Engineer: The target is the methyl-accepting chemotaxis protein (MCP) signalling domain-containing protein from Jannaschia helgolandensis.
Target sequence: MRQKETWQNDPIVRVEKHLYPLIPGLLRHSISAKAAGADLIRAVQKAASALRAAQHRYLDPIDIKLTPDTRSKFDDMANLLDRIAAALRDPAGLEATNFLDVEYLCGAFTDHVESTLDALRADFLNEVLARQERAKMLSTIAAKEVTSISRQIYFISINASVEAARAGDAGRGFAVIGEQIRGLSQDAAAALKRMSGSGARLQ
Starting binder: MSRRELILRAFSRIIRTALYRIILRPYIRSARKIDVQEVDERVDEKFESVEEQLRKELKDADVEEIIDAVEEFQEEIA

Analyst: Every structure and effect here is computed, not measured: each reported effect rests on how a structure prediction model scores the interface.

Engineer: The first variant is S to M at position 49 of the binder. S49 is on the second helix and has no lasting contact with the target. How would this change the interaction?

Analyst: It likely wouldn't change it, so the working design stays as it is. M49 finds no lasting target contact either, though the predicted pose moves somewhat. A side chain that meets nothing on the target has little to offer, whatever its size.

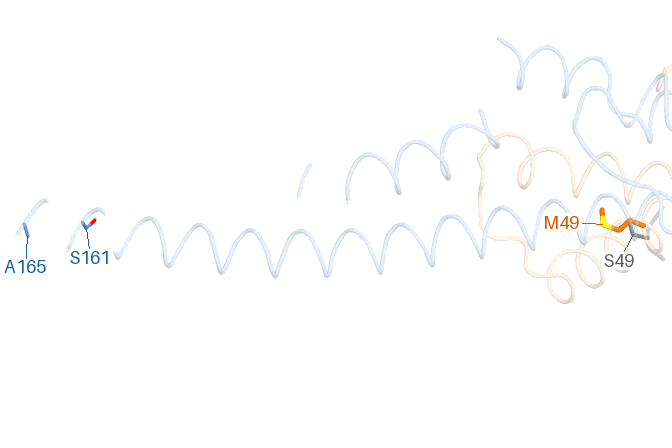
S to M at position 49, with the old side chain in gray, the new one in orange and target residues S161 and A165 in blue. Each close-up shows one of several predicted models, with close polar atoms joined by dashes; the description keeps to bonds found in a majority of the models.

Engineer: Next, R to S at position 32, in the loop after the first helix. R32's backbone hydrogen-bonds to target Q132, and its side chain lies against target V146. Is predicted binding enhanced?

Analyst: No, it is essentially unaltered, and R32 stays. S32 keeps the backbone bond to Q132 but loses V146. The bond that survives doesn't depend on the side chain, which may be why the swap costs so little.

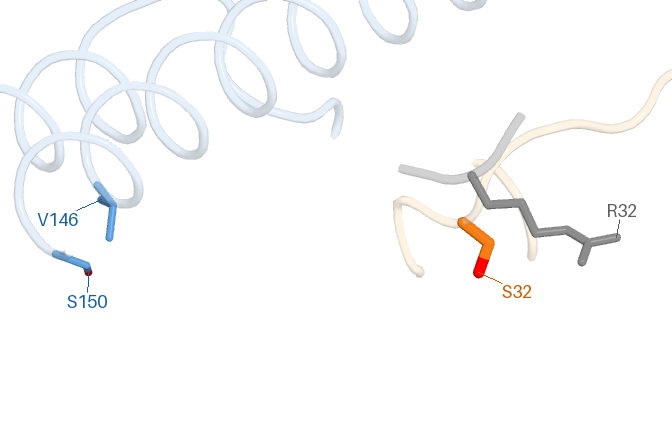
R to S at position 32, near target residues V146 and S150.

Engineer: Now a double variant: I to K at position 23, on the first helix with no steady target contact, and F to G at position 73, on the third helix, where F73 rests on target F174. What is the predicted effect on complex formation?

Analyst: Complex formation is predicted to be strongly disfavoured, and neither substitution is kept. The model no longer places the binder with confidence, so there are no new contacts to read. Losing a large aromatic at 73 could contribute, as could the new charge at 23; the two can't be separated.

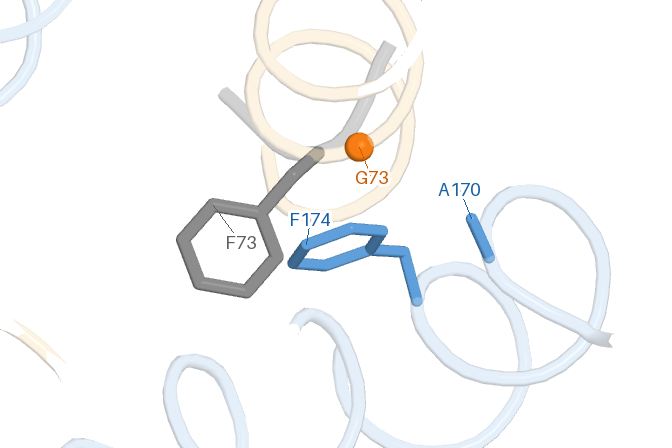
F to G at position 73, near target residues A170 and F174.

Engineer: Then I to K at position 14 with Y to T at position 27, both on the first helix. I14 sits against target Y20, while Y27 only grazes Q132 and S150. Is predicted binding tightened or loosened?

Analyst: Loosened, and by a wide margin, so the working design is unchanged. Again the predicted pose is too uncertain to interpret. Swapping a greasy side chain for a charged one beside Y20 is a plausible cause, but the change at 27 came with it.

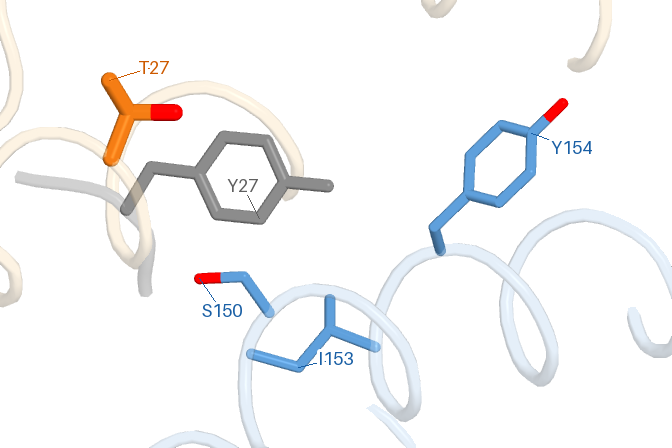
Y to T at position 27, laid onto the earlier design's pose, with target residues S150, I153 and Y154.

Engineer: A single substitution: R to F at position 21, on the first helix. R21 pairs its charge with target E16 and also touches V13. Is this variant predicted to improve on the working design?

Analyst: No, it is a step backward, and R21 stays. F21 turns to target I12 and R121, and binder T17 picks up a contact with R121. Probably a purely greasy ring suits this spot poorly, since it offers nothing polar to the charged residues around it.

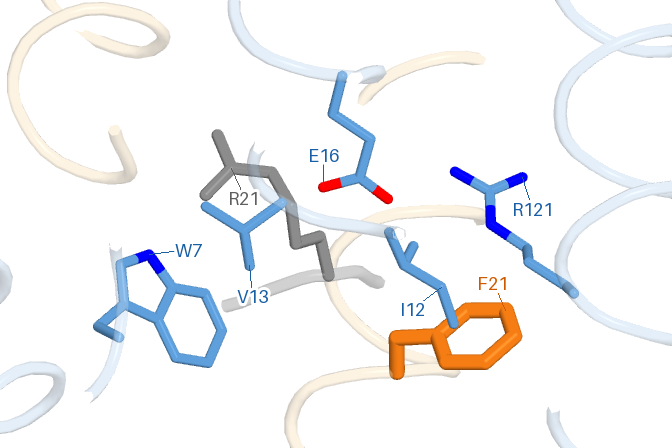
R to F at position 21, with target residues W7, I12, V13, E16 and R121.

Engineer: Two on the first helix: I to F at position 7 and I to D at position 28. I7 packs against target L27, V102 and C106. I28 packs against F124, V128 and L202, and its backbone bonds to Q132. How would the pair change the interaction?

Analyst: It is expected to weaken it greatly, and neither is carried forward. No trustworthy pose comes back. An acid at 28 would face greasy target residues, a likely problem, though the bulkier ring at 7 may share the blame.

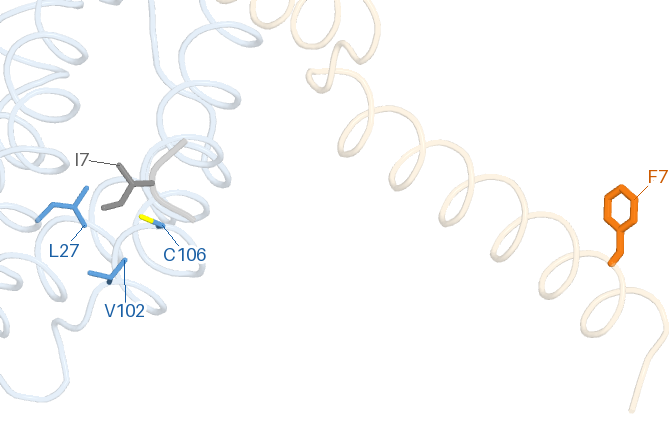
I to F at position 7, laid onto the earlier design's pose, with target residues L27, V102 and C106.

Engineer: Position 28 again, now I to L, together with Y to F at position 20, where Y20 leans on target R121. Is predicted binding enhanced?

Analyst: No, it is about level, so Y20 and I28 remain. F20 has no lasting target contact. L28 keeps F124 and V128 but not L202 or the backbone bond, while I34 gains Q132. Leucine is as greasy as isoleucine and much the same size, which fits the small effect.

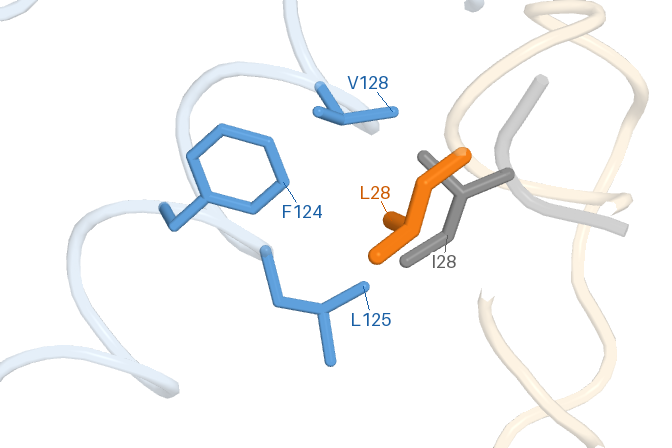
I to L at position 28, the old binder laid onto the new pose, with target residues F124, L125 and V128.

Engineer: Next, I to V at position 7, plus P to W at position 26. I7 still meets L27, V102 and C106; P26, late in the first helix, just brushes target A188. What is predicted for complex formation?

Analyst: It is predicted to be left unaffected, and both original residues stay. V7 keeps L27 and C106 but loses V102. W26 packs on A188, and binder A69 and F73 gain contacts with F174 and I177. The slightly smaller side chain and the larger one may roughly offset each other.

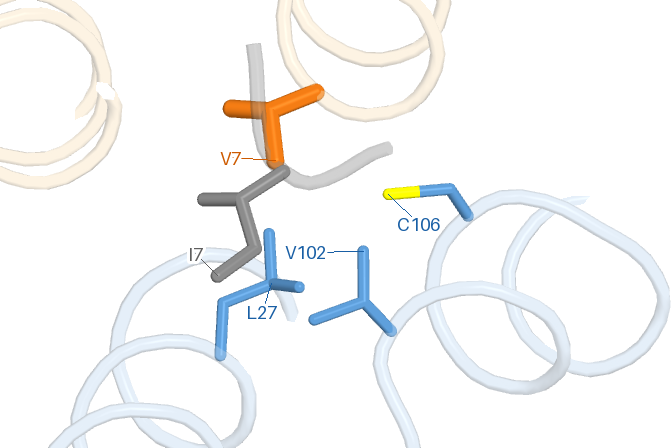
I to V at position 7, with target residues L27, V102 and C106.

Engineer: T to R at position 17, alone, mid-way along the first helix. T17 hydrogen-bonds to target Y20 and packs on it. Is predicted binding tightened or loosened?

Analyst: Tightened, by the model's account, so R17 enters the working design. It keeps Y20, adds L117 and forms a salt bridge with target D118. That new charge pair is the likely gain, and it seems to outweigh having target R121, also positive, close by. The pose shifts too, and binder L24 now meets L125.

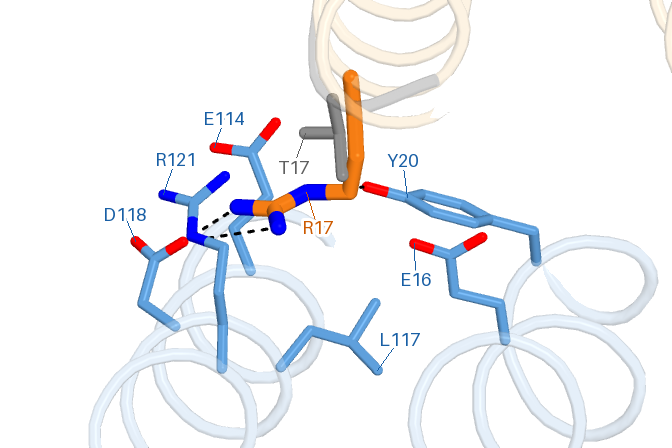
T to R at position 17, with target residues E16, Y20, E114, L117, D118 and R121.

Engineer: With R17 in place, four together: R to H at 3, I to M at 34, V to I at 70 and E to R at 71. R3 touches target V102, I34 skims L125 and L129, V70 packs on P24, and E71 packs on P24 and pairs with target R28. Is this predicted to beat the working design?

Analyst: No, it falls behind, and none of the four is kept. H3 and I70 hold their old contacts, and M34 packs on L125. R71 still touches P24 but has lost its partner: it puts a positive charge near the positive R28. That is a reasonable suspect, not an isolated cause.

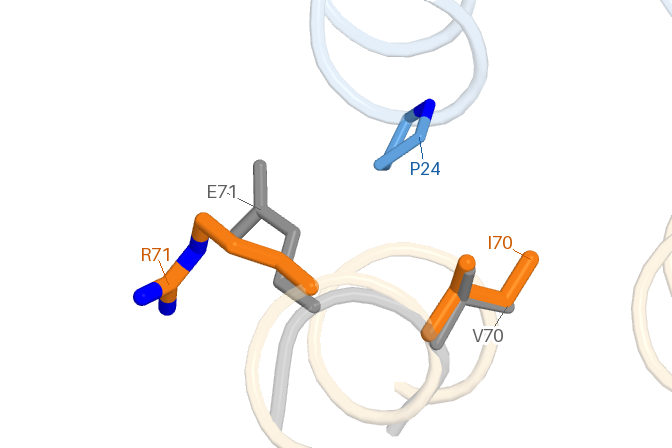
V to I at position 70 and E to R at position 71, the old binder laid onto the new pose, with target residue P24.

Engineer: Now R to Q at position 21 with Q to I at position 74. R21 pairs with target E16. Q74, on the third helix, packs on Y20 and P24 and bonds to the backbone of Y20. How would this change the interaction?

Analyst: It is predicted to strengthen it, and both substitutions are carried forward. Q21 gives up the salt bridge and packs on I12; I74 gives up its hydrogen bond and packs on Y20, P21 and P24. A greasy side chain suits that last group, which may explain the gain, but the variant doesn't separate the two.

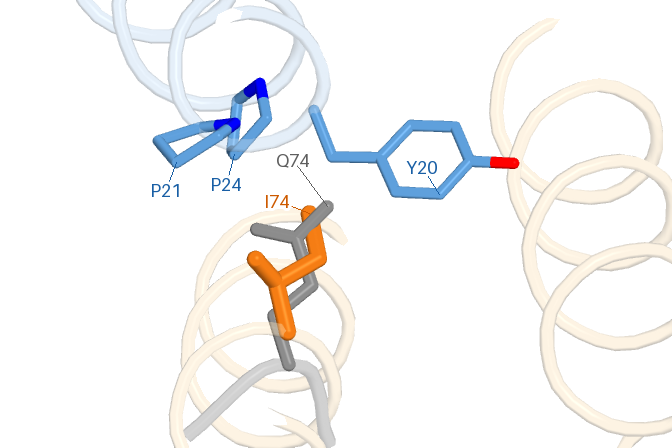
Q to I at position 74, with target residues Y20, P21 and P24.

Engineer: I to L at position 28 returns, now with K to Q at position 33 in the loop. In the current design I28 packs on target W7 and F124, and K33 scarcely reaches Q132. Is predicted binding enhanced?

Analyst: Yes, enhanced, and both join the working design. L28 trades W7 for V128 while holding F124; Q33 still makes only slight contact with Q132. The contacts don't clearly explain the gain, and the pose moves as well.

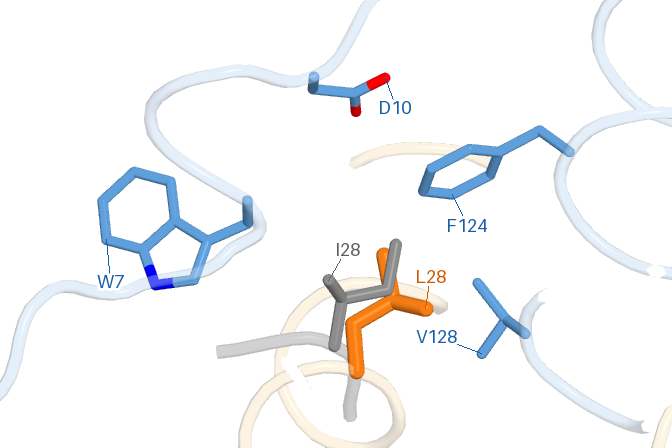
I to L at position 28, with target residues W7, D10, F124 and V128.

Engineer: Four more: R to L at 3, L to E at 28, R to L at 29 and E to Q at 71. R3 touches V102, L28 packs on F124 and V128, R29 packs on W7, and E71 packs on P24 and pairs with R28. What is predicted for the complex?

Analyst: Complex formation is predicted to be heavily disfavoured, so all four are dropped. L3 keeps V102, Q71 keeps P24 and hydrogen-bonds to R28, and L29's backbone bonds to Q132. E28 pairs with R121 and touches L125 but loses F124 and V128. An acid beside greasy residues is the likeliest fault, even with that salt bridge, though four changes are mixed here.

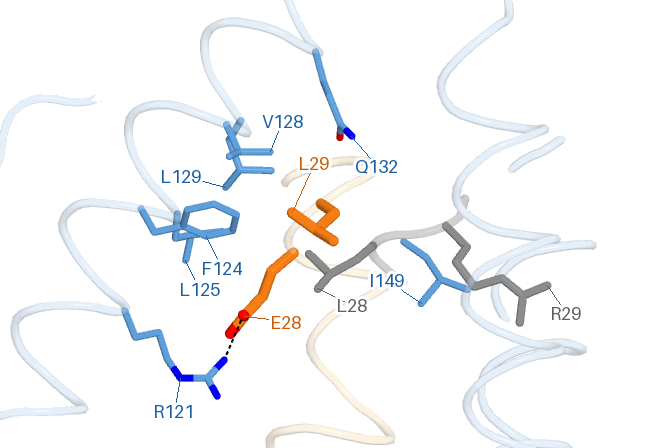
L to E at position 28 and R to L at position 29, the old binder laid onto the new pose, with target residues R121, F124, L125, V128, L129, Q132 and I149.

Engineer: Another four: A to G at 31, R to I at 32, V to F at 70 and E to A at 71. A31 has no steady target contact, R32's backbone bonds to Q132, V70 packs on P24, and E71 packs on P24 and pairs with R28. Tightened or loosened?

Analyst: Tightened, as predicted, and all four are kept. F70 now covers both I23 and P24, A71 keeps P24 without the salt bridge, and I32 keeps its backbone bond. R17 loses L117. The larger greasy surface at 70 probably helps, but no single substitution can claim the credit.

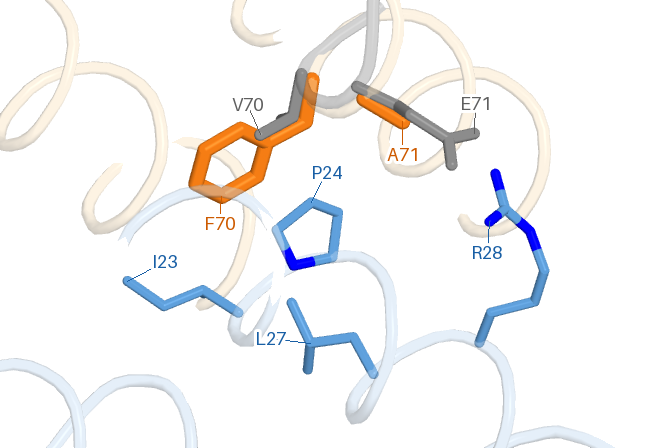
V to F at position 70 and E to A at position 71, with target residues I23, P24, L27 and R28.

Engineer: L to I at position 6, near the start of the first helix. L6 packs on target V102, E103 and C106. Is this predicted to improve on the working design?

Analyst: No, the two are roughly equal, and L6 stays. I6 touches the same three residues, and L28 regains W7. The side chains are equally greasy and alike in size, so a small effect is unsurprising.

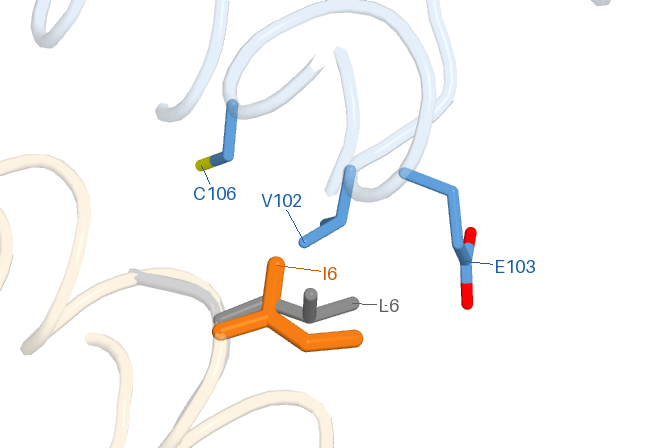
L to I at position 6, with target residues V102, E103 and C106.

Engineer: Q to Y at position 21, with E to W at position 64 on the third helix. Q21 hydrogen-bonds to target D10 and R121 and packs on I12; E64 packs on I31. How would the pair change the interaction?

Analyst: It is predicted to weaken it severely, and both are rejected. Y21 keeps D10 and I12 but loses the bond to R121. W64 adds R28 and S32, and R17 pairs with E114 but loses its bond to Y20. Two bulky rings may force the binder to shift, though which matters more is unclear.

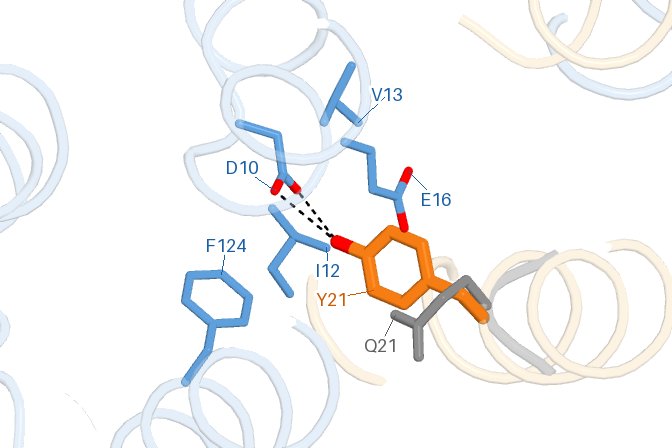
Q to Y at position 21, the old binder laid onto the new pose, with target residues D10, I12, V13, E16 and F124.

Engineer: Which design stands at the end?

Analyst: The one carrying T17R, R21Q, I28L, A31G, R32I, K33Q, V70F, E71A and Q74I, predicted to be far better than the start.
Final design: MSRRELILRAFSRIIRRALYQIILRPYLRSGIQIDVQEVDERVDEKFESVEEQLRKELKDADVEEIIDAFAEFIEEIA

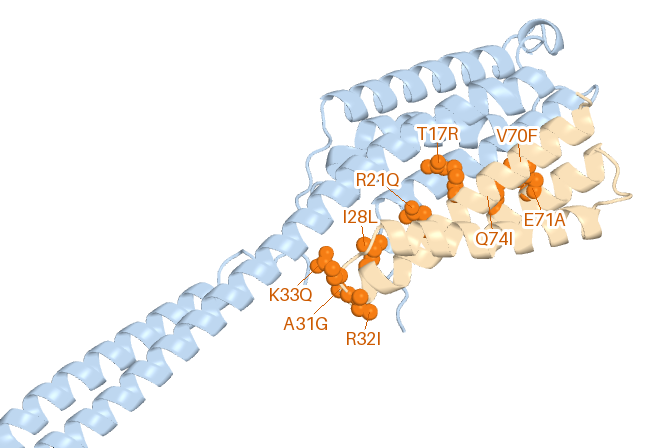
The whole final complex, target in pale blue and binder in pale orange, with the side chains that differ from the start as orange spheres.

Engineer: What does this target want from a binder?

Analyst: The predictions favour a first helix that is greasy at 6 and 7, against V102 and C106, where close relatives in size are tolerated. Position 17 gives the clearest lesson: a positive charge that reaches D118. R13, which was never varied, pairs with D111 and E114 in the same way. Position 21 seems to prefer a flexible polar side chain; phenylalanine alone did worse, and tyrosine failed in company. Position 28 wants a medium greasy residue near F124, and both variants with an acid there fared very badly, though never in isolation.

On the third helix, I67, F70 and I74 cover a greasy stretch from Y20 to I31, with D68 paired to R28. At 71, alanine sits in the final design, so the original salt bridge looks dispensable, while arginine appeared only in a losing mixture. In the loop, backbone bonding to Q132 survives several side chains at 32. Lysine at 14 or 23 is best avoided, with the caution that each was tried only alongside another change.